Substitutions in a minibinder against sigma-70 region 4

The target was region 4 of sigma-70 from [Eubacterium] siraeum.

Target sequence: MTAKEYLSRYHLINIRINQKIDQQRQLRELATNISPSSGGGHSSGVSDKVGTAVAKIATLEQEINAEIDELIRVKAEIERTVSAVSDERLRLILIARYINCKTFEYIACEMHYSYKQICRLHGKALLRMQDVLECPIASVI

Starting minibinder: MEEFIELLVEVAKEFAKKMSKLERERRRFKKKAEKGELSEEEKAEQRAVDRAIARLRTRFQIRAPYAVKFLENGNLKSALKQLEKVEKFIQSN

A model of the two together, with the target as the first chain:
């Protein structure tokens, strides 16, 4: 796994959760609009579609909660791994970029660097992260 | 809506109260460390306080925005559930 792929997991999980929440909302709207009248159902096909939507809503709820729990674990894991990078500037860039989802232009402004300098430091930060991720446990044994 | 706002306010107050307590403990350890007076046991307690602060902040920072997202999408039950998870975490400490 590349350092960039590792670091991008927080944002990708966020995207996945939001997509599932939106899907759940759409299913709730469909279930509400398909509801049979209280005076009787139209056909077994309509009742089956409502039941299917309700079941899928329940499944999505379980998946979303699991994904939010995973997001909490992943944020803490990434922050711990980034803390192993000795250069504070590189740590600050990684957190701002991959946890706080800031643009390089924003980060450059905040840290008083040029855009080109931030891009260069970010490349260095990815190389240092790759070294941290590839640190073999066998080196201790 | 009103139920969500009430829980959000309560959770925010509990979060602030707990965070203030943990921050006071962290400052006490910092002050003692400047005097060179931390035992190894107290260094472990300092690390535990730092971890508790990080865990509490992370749970609030992640669940509160998703609670709002659920509410914006008309899912009050799920919005409340996210806040209740934070509340229970705060209370379990």
């Amino acid at each position: 796994m590349t350092a960039k792929e590792y670091l991008s997991r927080y944002h990708l999980i966020n995207i996945r959760i939001n997509q599932k929440i939106d899907q759940q909302r759409q299913l709730r709207e469909l279930a509400t609009n398909i509801s049979p009248s209280s005076g009787g159902g139209h056909s077994s096909g309509v009742s089956d579609k409502v039941g299917t939507a309700v079941a899928k809503i329940a499944t999505l709820e379980q998946e979303i909660n699991a994904e939010i729990d995973e997001l909490i674990r992943v944020k803490a894991e990434i922050e711990r791994t980034v803390s192993a990078v000795s250069d504070e500037r590189l740590r600050l860039i990684l957190i701002a970029r991959y946890i706080n989802c800031k643009t390089f232009e924003y980060i450059a402004c905040e840290m008083h660097y040029s855009y080109k300098q931030i891009c260069r430091l970010h490349g260095k930060a990815l190389l240092r992260m790759q070294d941290v991720l590839e640190c073999p446990i066998a080196s201790v044994i | 809506m009103e139920e969500f706002i009430e829980l959000l306010v309560e959770v925010a107050k509990e979060f602030a109260k707990k965070m203030s307590k943990l921050e006071r403990e962290r400052r006490r350890f910092k002050k003692k460390a400047e005097k060179g007076e931390l035992s190894e046991e107290e260094k472990a307690e300092q690390r535990a306080v730092d971890r508790a602060i990080a865990r509490l902040r992370t749970r609030f920072q992640i669940r509160a925005p998703y609670a709002v997202k659920f509410l914006e999408n008309g899912n009050l039950k799920s919005a409340l559930k996210q806040l209740e998870k934070v509340e229970k975490f705060i209370q379990s400490n």

All structures and binding outcomes here were predicted by computer, and none was measured.

1. The first design carried I62F, Y66T and Q82F. On the binder's second helix, Ile62 had packed against target Leu71, Ile72 and Lys75, while Tyr66 had hydrogen-bonded to target Asn14 and touched Ile17, Ile21 and Ile68. On the third helix, Gln82 had hydrogen-bonded to target Asn65. The result was a large predicted loss, with no reliable complex. Several contacts changed at once, so no single cause could be assigned.

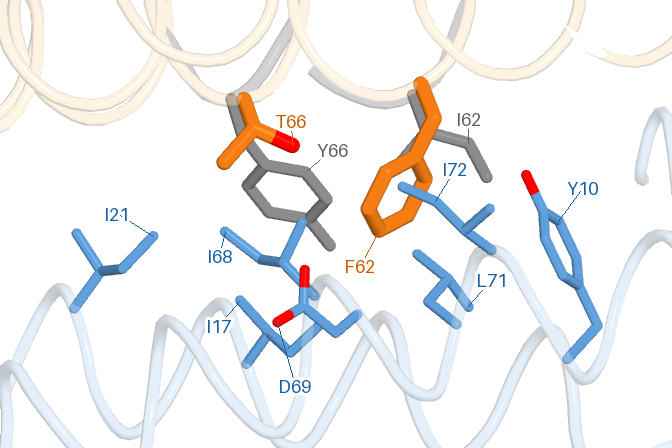
I62F and Y66T are overlaid on the earlier pose near target Ile17, Ile21, Leu71 and Ile72, with old side chains gray, new ones orange and target residues blue. These views use one predicted model apiece and draw its polar contacts as dashes; the text goes by what most predictions agree on, which may be fewer bonds.

2. Next came R59Y, Y66Q and K81R. Arg59 had rested on target Ile72, Tyr66 on the patch around target Ile21, and Lys81 had only grazed target Glu61 and Asn65. This too gave a large predicted loss and an uncertain placement. Glutamine may have been too polar for that hydrophobic patch.

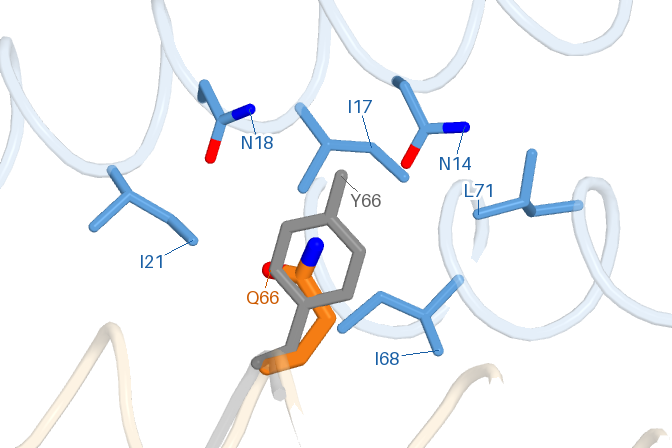
Y66Q is overlaid on the earlier pose beside target Asn14, Ile17, Ile21 and Ile68.

3. T58V and R63V were combined with K81R at the fringe. Thr58 had hydrogen-bonded to target Lys75, and Arg63 had lain across target Ile68 and Ile72 while forming a salt bridge with Asp69. A large predicted loss followed, without a dependable pose. Valine could supply neither polar interaction, which probably mattered.

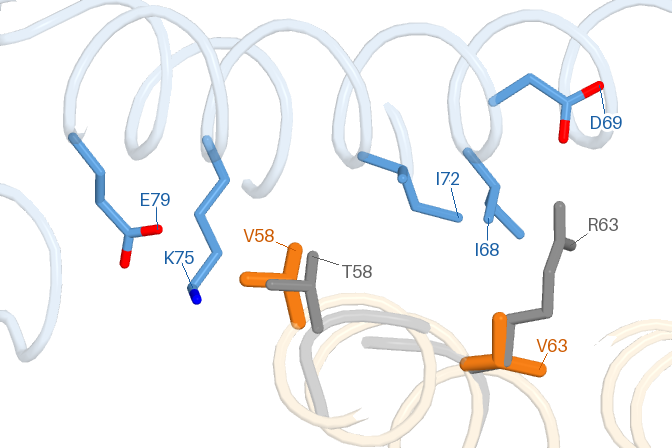
T58V and R63V are overlaid on the earlier pose near target Asp69, Ile72 and Lys75.

4. R63M, Y66W and N75T replaced the arginine paired with target Asp69, the tyrosine bonded to target Asn14, and a loop asparagine bonded to target Gln24. The predicted loss was large, and the binding mode was unresolved. Methionine offered length without charge, and tryptophan may have been too bulky.

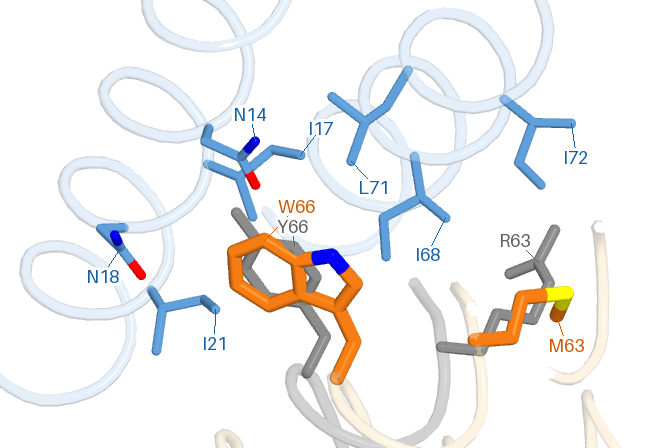
Y66W and R63M appear with target Asn14, Ile21, Ile68 and Ile72.

5. This design took K69N, F70A and K85R. Lys69 had touched target Ile21 and formed a salt bridge with Asp22, Phe70 had covered target Ile21 and Ile64, and Lys85 had brushed target Asn65. No convincing complex emerged, a large predicted loss. The smaller residues plausibly left Ile21 poorly covered and Asp22 unpaired.

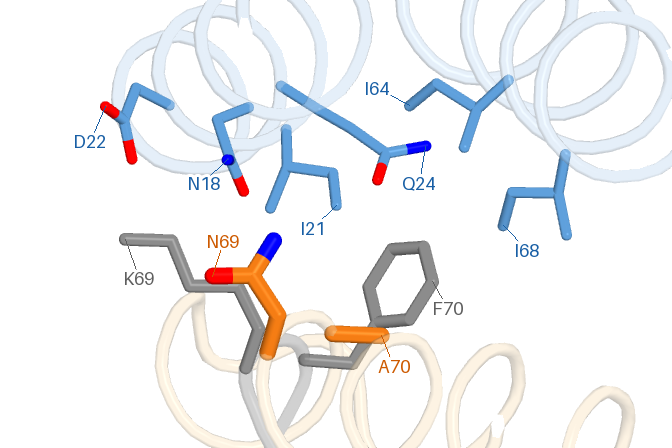
F70A and K69N are overlaid on the earlier pose near target Ile21, Asp22 and Ile64.

6. I62Y, K69D and N75P altered the contacts with target Leu71 and Ile72, with Asp22, and with Gln24, respectively. They produced a large predicted loss and no trustworthy pose. Each had a possible cost: a crowded ring, an acid facing an acid, and a proline stiffening the loop.

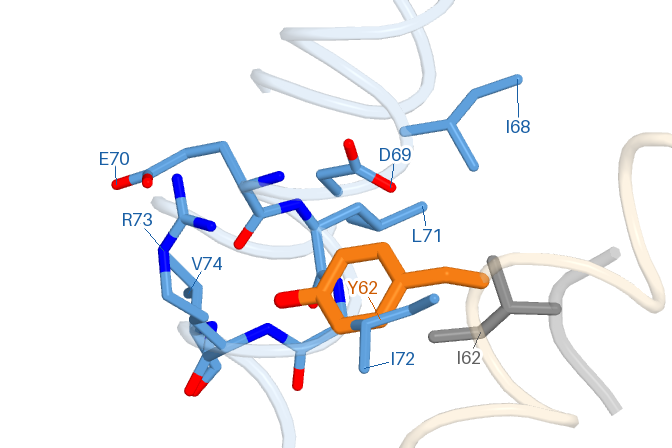
I62Y is overlaid on the earlier pose beside target Ile68, Leu71 and Ile72.

7. R63K, Y66K and F70Q exchanged the partner of target Asp69 and both aromatic rings lying on target Ile21. Again there was a large predicted loss, with the placement in doubt. Lysine preserved the charge at 63, but polar groups at 66 and 70 probably suited the target's isoleucines poorly.

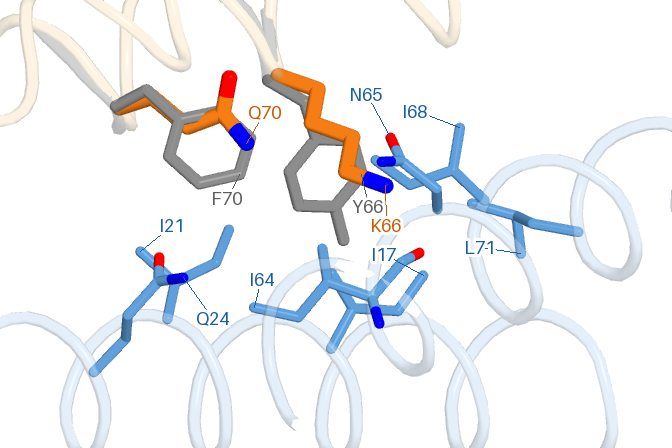
Y66K and F70Q are overlaid on the earlier pose near target Ile17, Ile21, Ile64 and Ile68.

8. R59Q, I62F and N73Y changed two residues that had packed on target Ile72, along with Asn73, which had leaned on target Arg25. The design showed a large predicted loss and no settled pose. Every design with a ring at 62 had now fared this way, suggesting limited room, although other substitutions always came along.

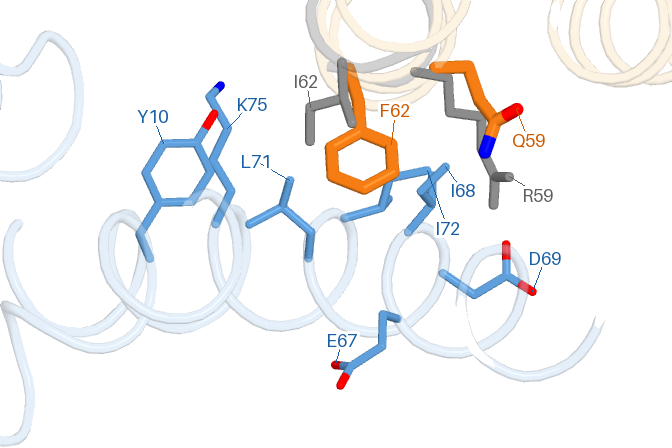
I62F and R59Q are overlaid on the earlier pose near target Leu71, Ile72 and Lys75.

9. A54S was paired with R63Q. Ala54 had made no lasting contact, whereas Arg63 had engaged target Ile68, Asp69 and Ile72. The outcome was a predicted loss, milder than the earlier ones. Ser54 just reached target Glu79, binder Gln61 gained a hydrogen bond to target Lys75, and Gln63 kept only Ile72. The missing salt bridge was a likely cause, and the starting design remained the running best.

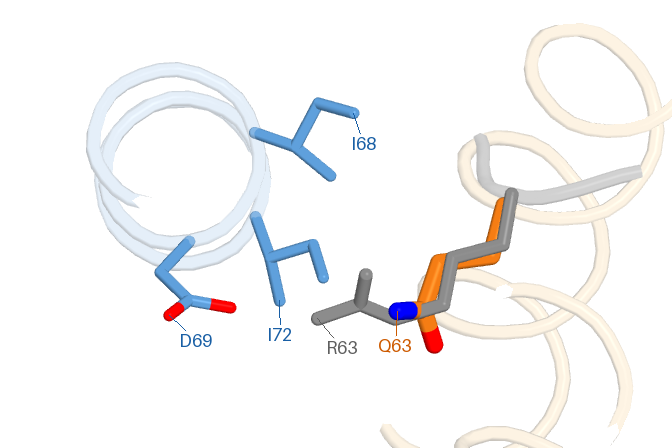
R63Q appears with target Ile68, Asp69 and Ile72.

10. R59L, Y66L and N73H replaced the arginine on target Ile72, the tyrosine bonded to target Asn14, and the asparagine against target Arg25. Together they gave a predicted gain and became the running best. Leu59 still packed on Ile72, and Leu66 touched only target Ile68. His73 packed on target Ile21 and Arg25 and hydrogen-bonded to Asp22. Elsewhere, binder Gln61 bonded to target Lys75, while binder Thr58 and Gln82 lost their hydrogen bonds. Tyr66 was evidently replaceable here, perhaps because leucine stayed hydrophobic and the other substitutions compensated.

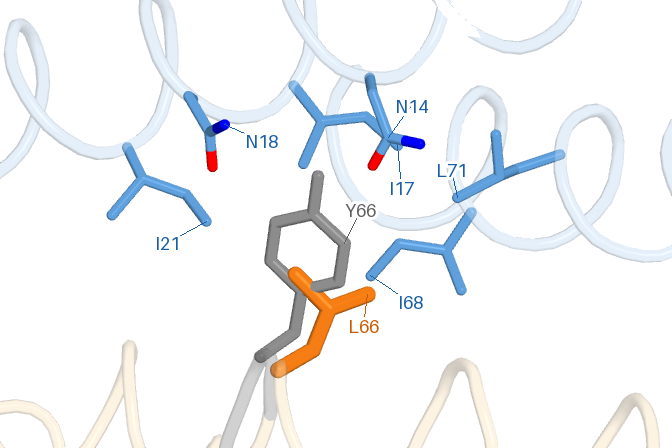
Y66L appears with target Asn14, Ile17, Ile21 and Ile68.

11. I62M and K81R were made on that new background. Ile62 had packed on target Leu71, Ile72 and Lys75, and Lys81 had had no steady partner. The pair brought a large predicted loss, leaving the pose uncertain. Suspicion fell mainly on position 62, which seemed to need isoleucine's compact, branched shape, though K81R was never tested alone.

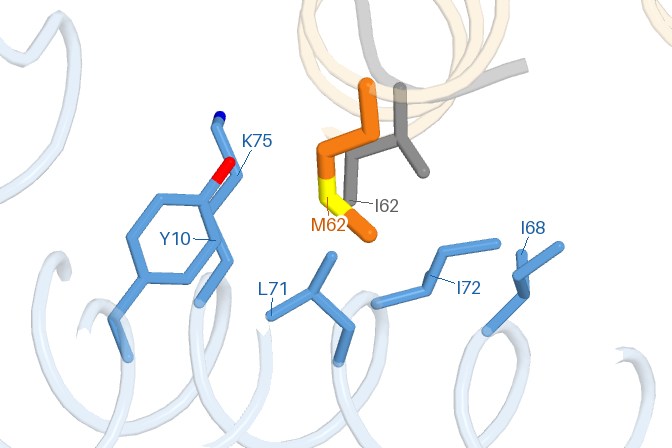
I62M appears with target Leu71, Ile72 and Lys75.

12. Then came R63V, N75Y and S78G. Arg63 had held target Asp69 and Ile72, Asn75 had skimmed target Gln24, Arg28 and Glu61, and Ser78 had hydrogen-bonded to that glutamate. The predicted loss was large, with no credible complex. Besides the loss of the salt bridge, glycine may have loosened the third helix.

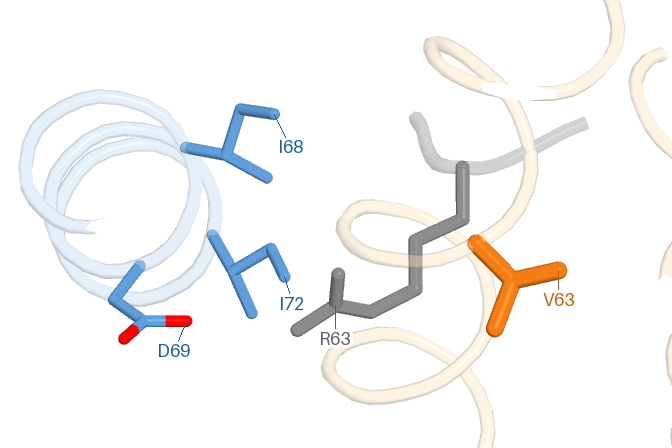
R63V is overlaid on the earlier pose beside target Ile68, Asp69 and Ile72.

13. R63G and S78L replaced the partners of target Asp69 and Glu61, respectively. A large predicted loss resulted, and the binder could not be placed with confidence. Glycine removed the entire side chain at 63, where every replacement had accompanied a loss, making it the likelier cause.

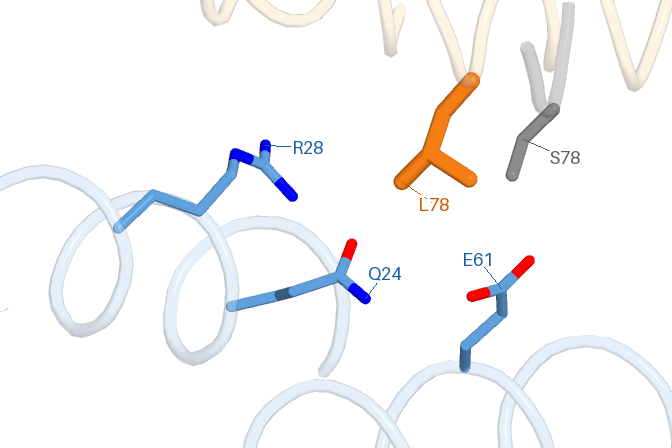
S78L appears with target Gln24, Arg28 and Glu61.

14. L66Y and H73N restored two starting residues. Leu66 had touched target Ile68, and His73 had contacted target Ile21, Asp22 and Arg25. This was a predicted gain and the new running best. Tyr66 hydrogen-bonded to target Asn14 and Asn18 and covered Ile17, Ile21 and Ile68, while Asn73 bonded to target Arg25. Binder Thr58, Asn75 and Gln82 also gained hydrogen bonds. Only R59L now separated this design from the start, isolating it as beneficial, probably because leucine suited the hydrophobic target Ile72.

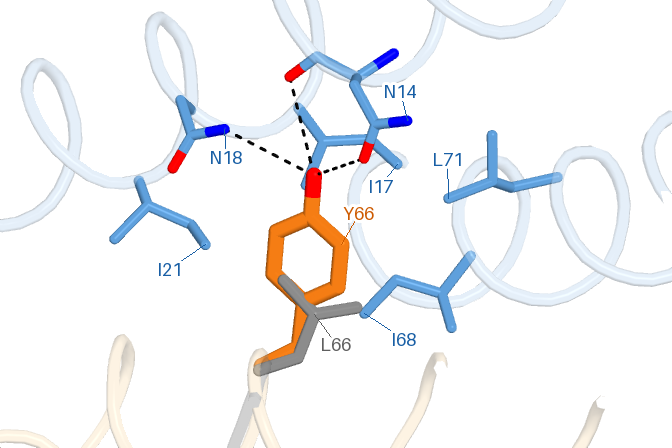
L66Y appears with target Asn14, Asn18, Ile21 and Ile68.

15. Y66H, N73Q and N75D followed. Tyr66 had bonded to target Asn14 and Asn18, Asn73 to target Arg25, and Asn75 to target Gln24 and Glu61. The design suffered a large predicted loss and lacked a reliable pose. Histidine offered less hydrophobic surface than tyrosine, and Asp75 may have repelled target Glu61.

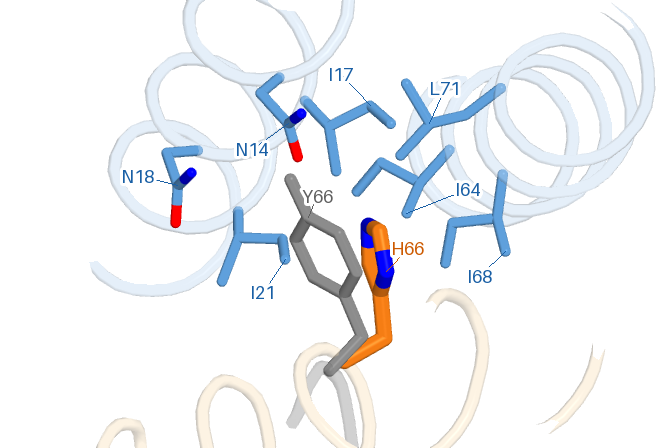
Y66H is overlaid on the earlier pose near target Asn14, Asn18, Ile21 and Ile68.

16. R51E, F70L and S78L were introduced together. Arg51 had had no stable contact, Phe70 had covered target Ile21, Ile64 and Ile68, and Ser78 had bonded to target Glu61. A predicted gain made this the running best. Glu51 stayed clear of the target, Leu70 kept only Ile21, and Leu78 packed on target Glu61, Ile64 and Asn65. Binder Gln82 reached target Ile68, and binder Lys85 gained a hydrogen bond to target Asn65 and a salt bridge with Asp69. The two leucines may have let the third helix settle closer, although neither was isolated. The result also pointed to R63G as the problem in design 13.

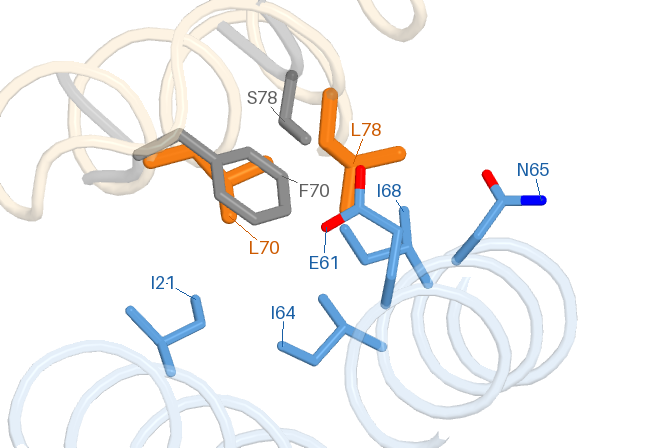
F70L and S78L appear with target Ile21, Glu61, Ile64 and Asn65.

17. L78I and Q82K both fell on the third helix. Leu78 had packed on target Glu61, Ile64 and Asn65, and Gln82 had bonded to target Asn65 and touched Ile68. They caused a large predicted loss. Ile78 retained only Glu61, and Lys82 kept the Asn65 bond but left Ile68. Binder Leu59 also lost its packing, and binder Asn73 and Asn75 each lost a hydrogen bond. Isoleucine's earlier branch point may have fitted poorly and shifted the whole interface.

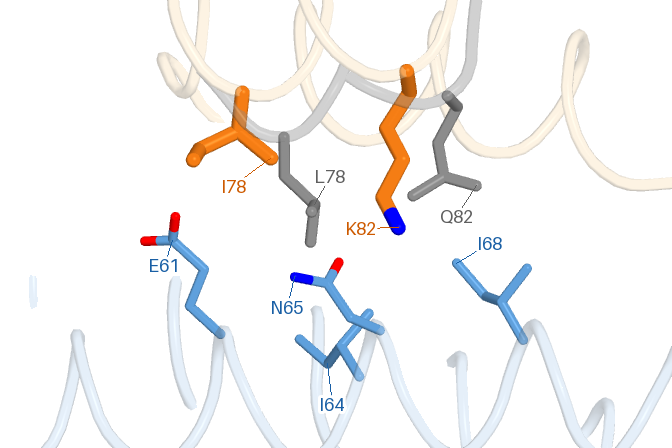
L78I and Q82K appear with target Glu61, Ile64, Asn65 and Ile68.

Design 16 was the best overall. It carried R51E, R59L, F70L and S78L, with a confidently modelled interface and a large predicted gain over the start.

Final minibinder: MEEFIELLVEVAKEFAKKMSKLERERRRFKKKAEKGELSEEEKAEQRAVDEAIARLRTLFQIRAPYAVKLLENGNLKLALKQLEKVEKFIQSN

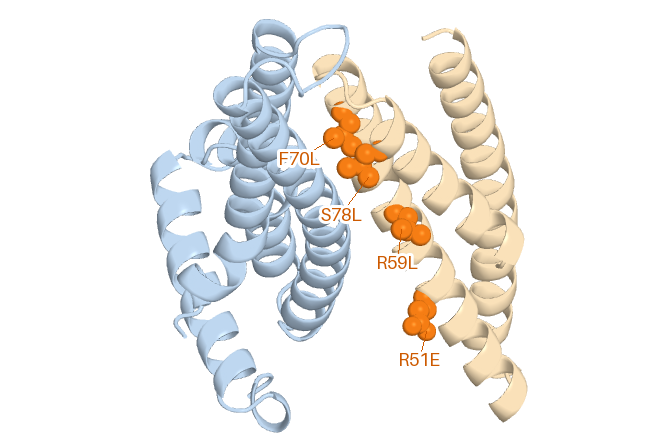
The final complex shows the target in pale blue and the binder in pale orange, with side chains that differ from the start as orange spheres.

For this target, the predictions favored aliphatic side chains over its exposed isoleucines: binder Leu59 and Ile62 on target Ile72, Leu70 on target Ile21, and Leu78 on target Ile64. Binder Tyr66 supplied both a ring for target Ile17, Ile21 and Ile68 and hydrogen bonds to Asn14 and Asn18. Around this core, the favored arrangement paired binder Arg63 and Lys85 with target Asp69. Neutral polar residues completed it, with binder Gln61 at target Lys75, Asn73 at Arg25, Asn75 at Gln24 and Glu61, and Gln82 at Asn65.

The predictions argued against replacing binder Ile62 or Arg63, against residues other than tyrosine or leucine at 66, against small or polar residues at 70, and against combining Ile78 with Lys82. Because these substitutions came in groups, the warnings about individual positions remained inferences.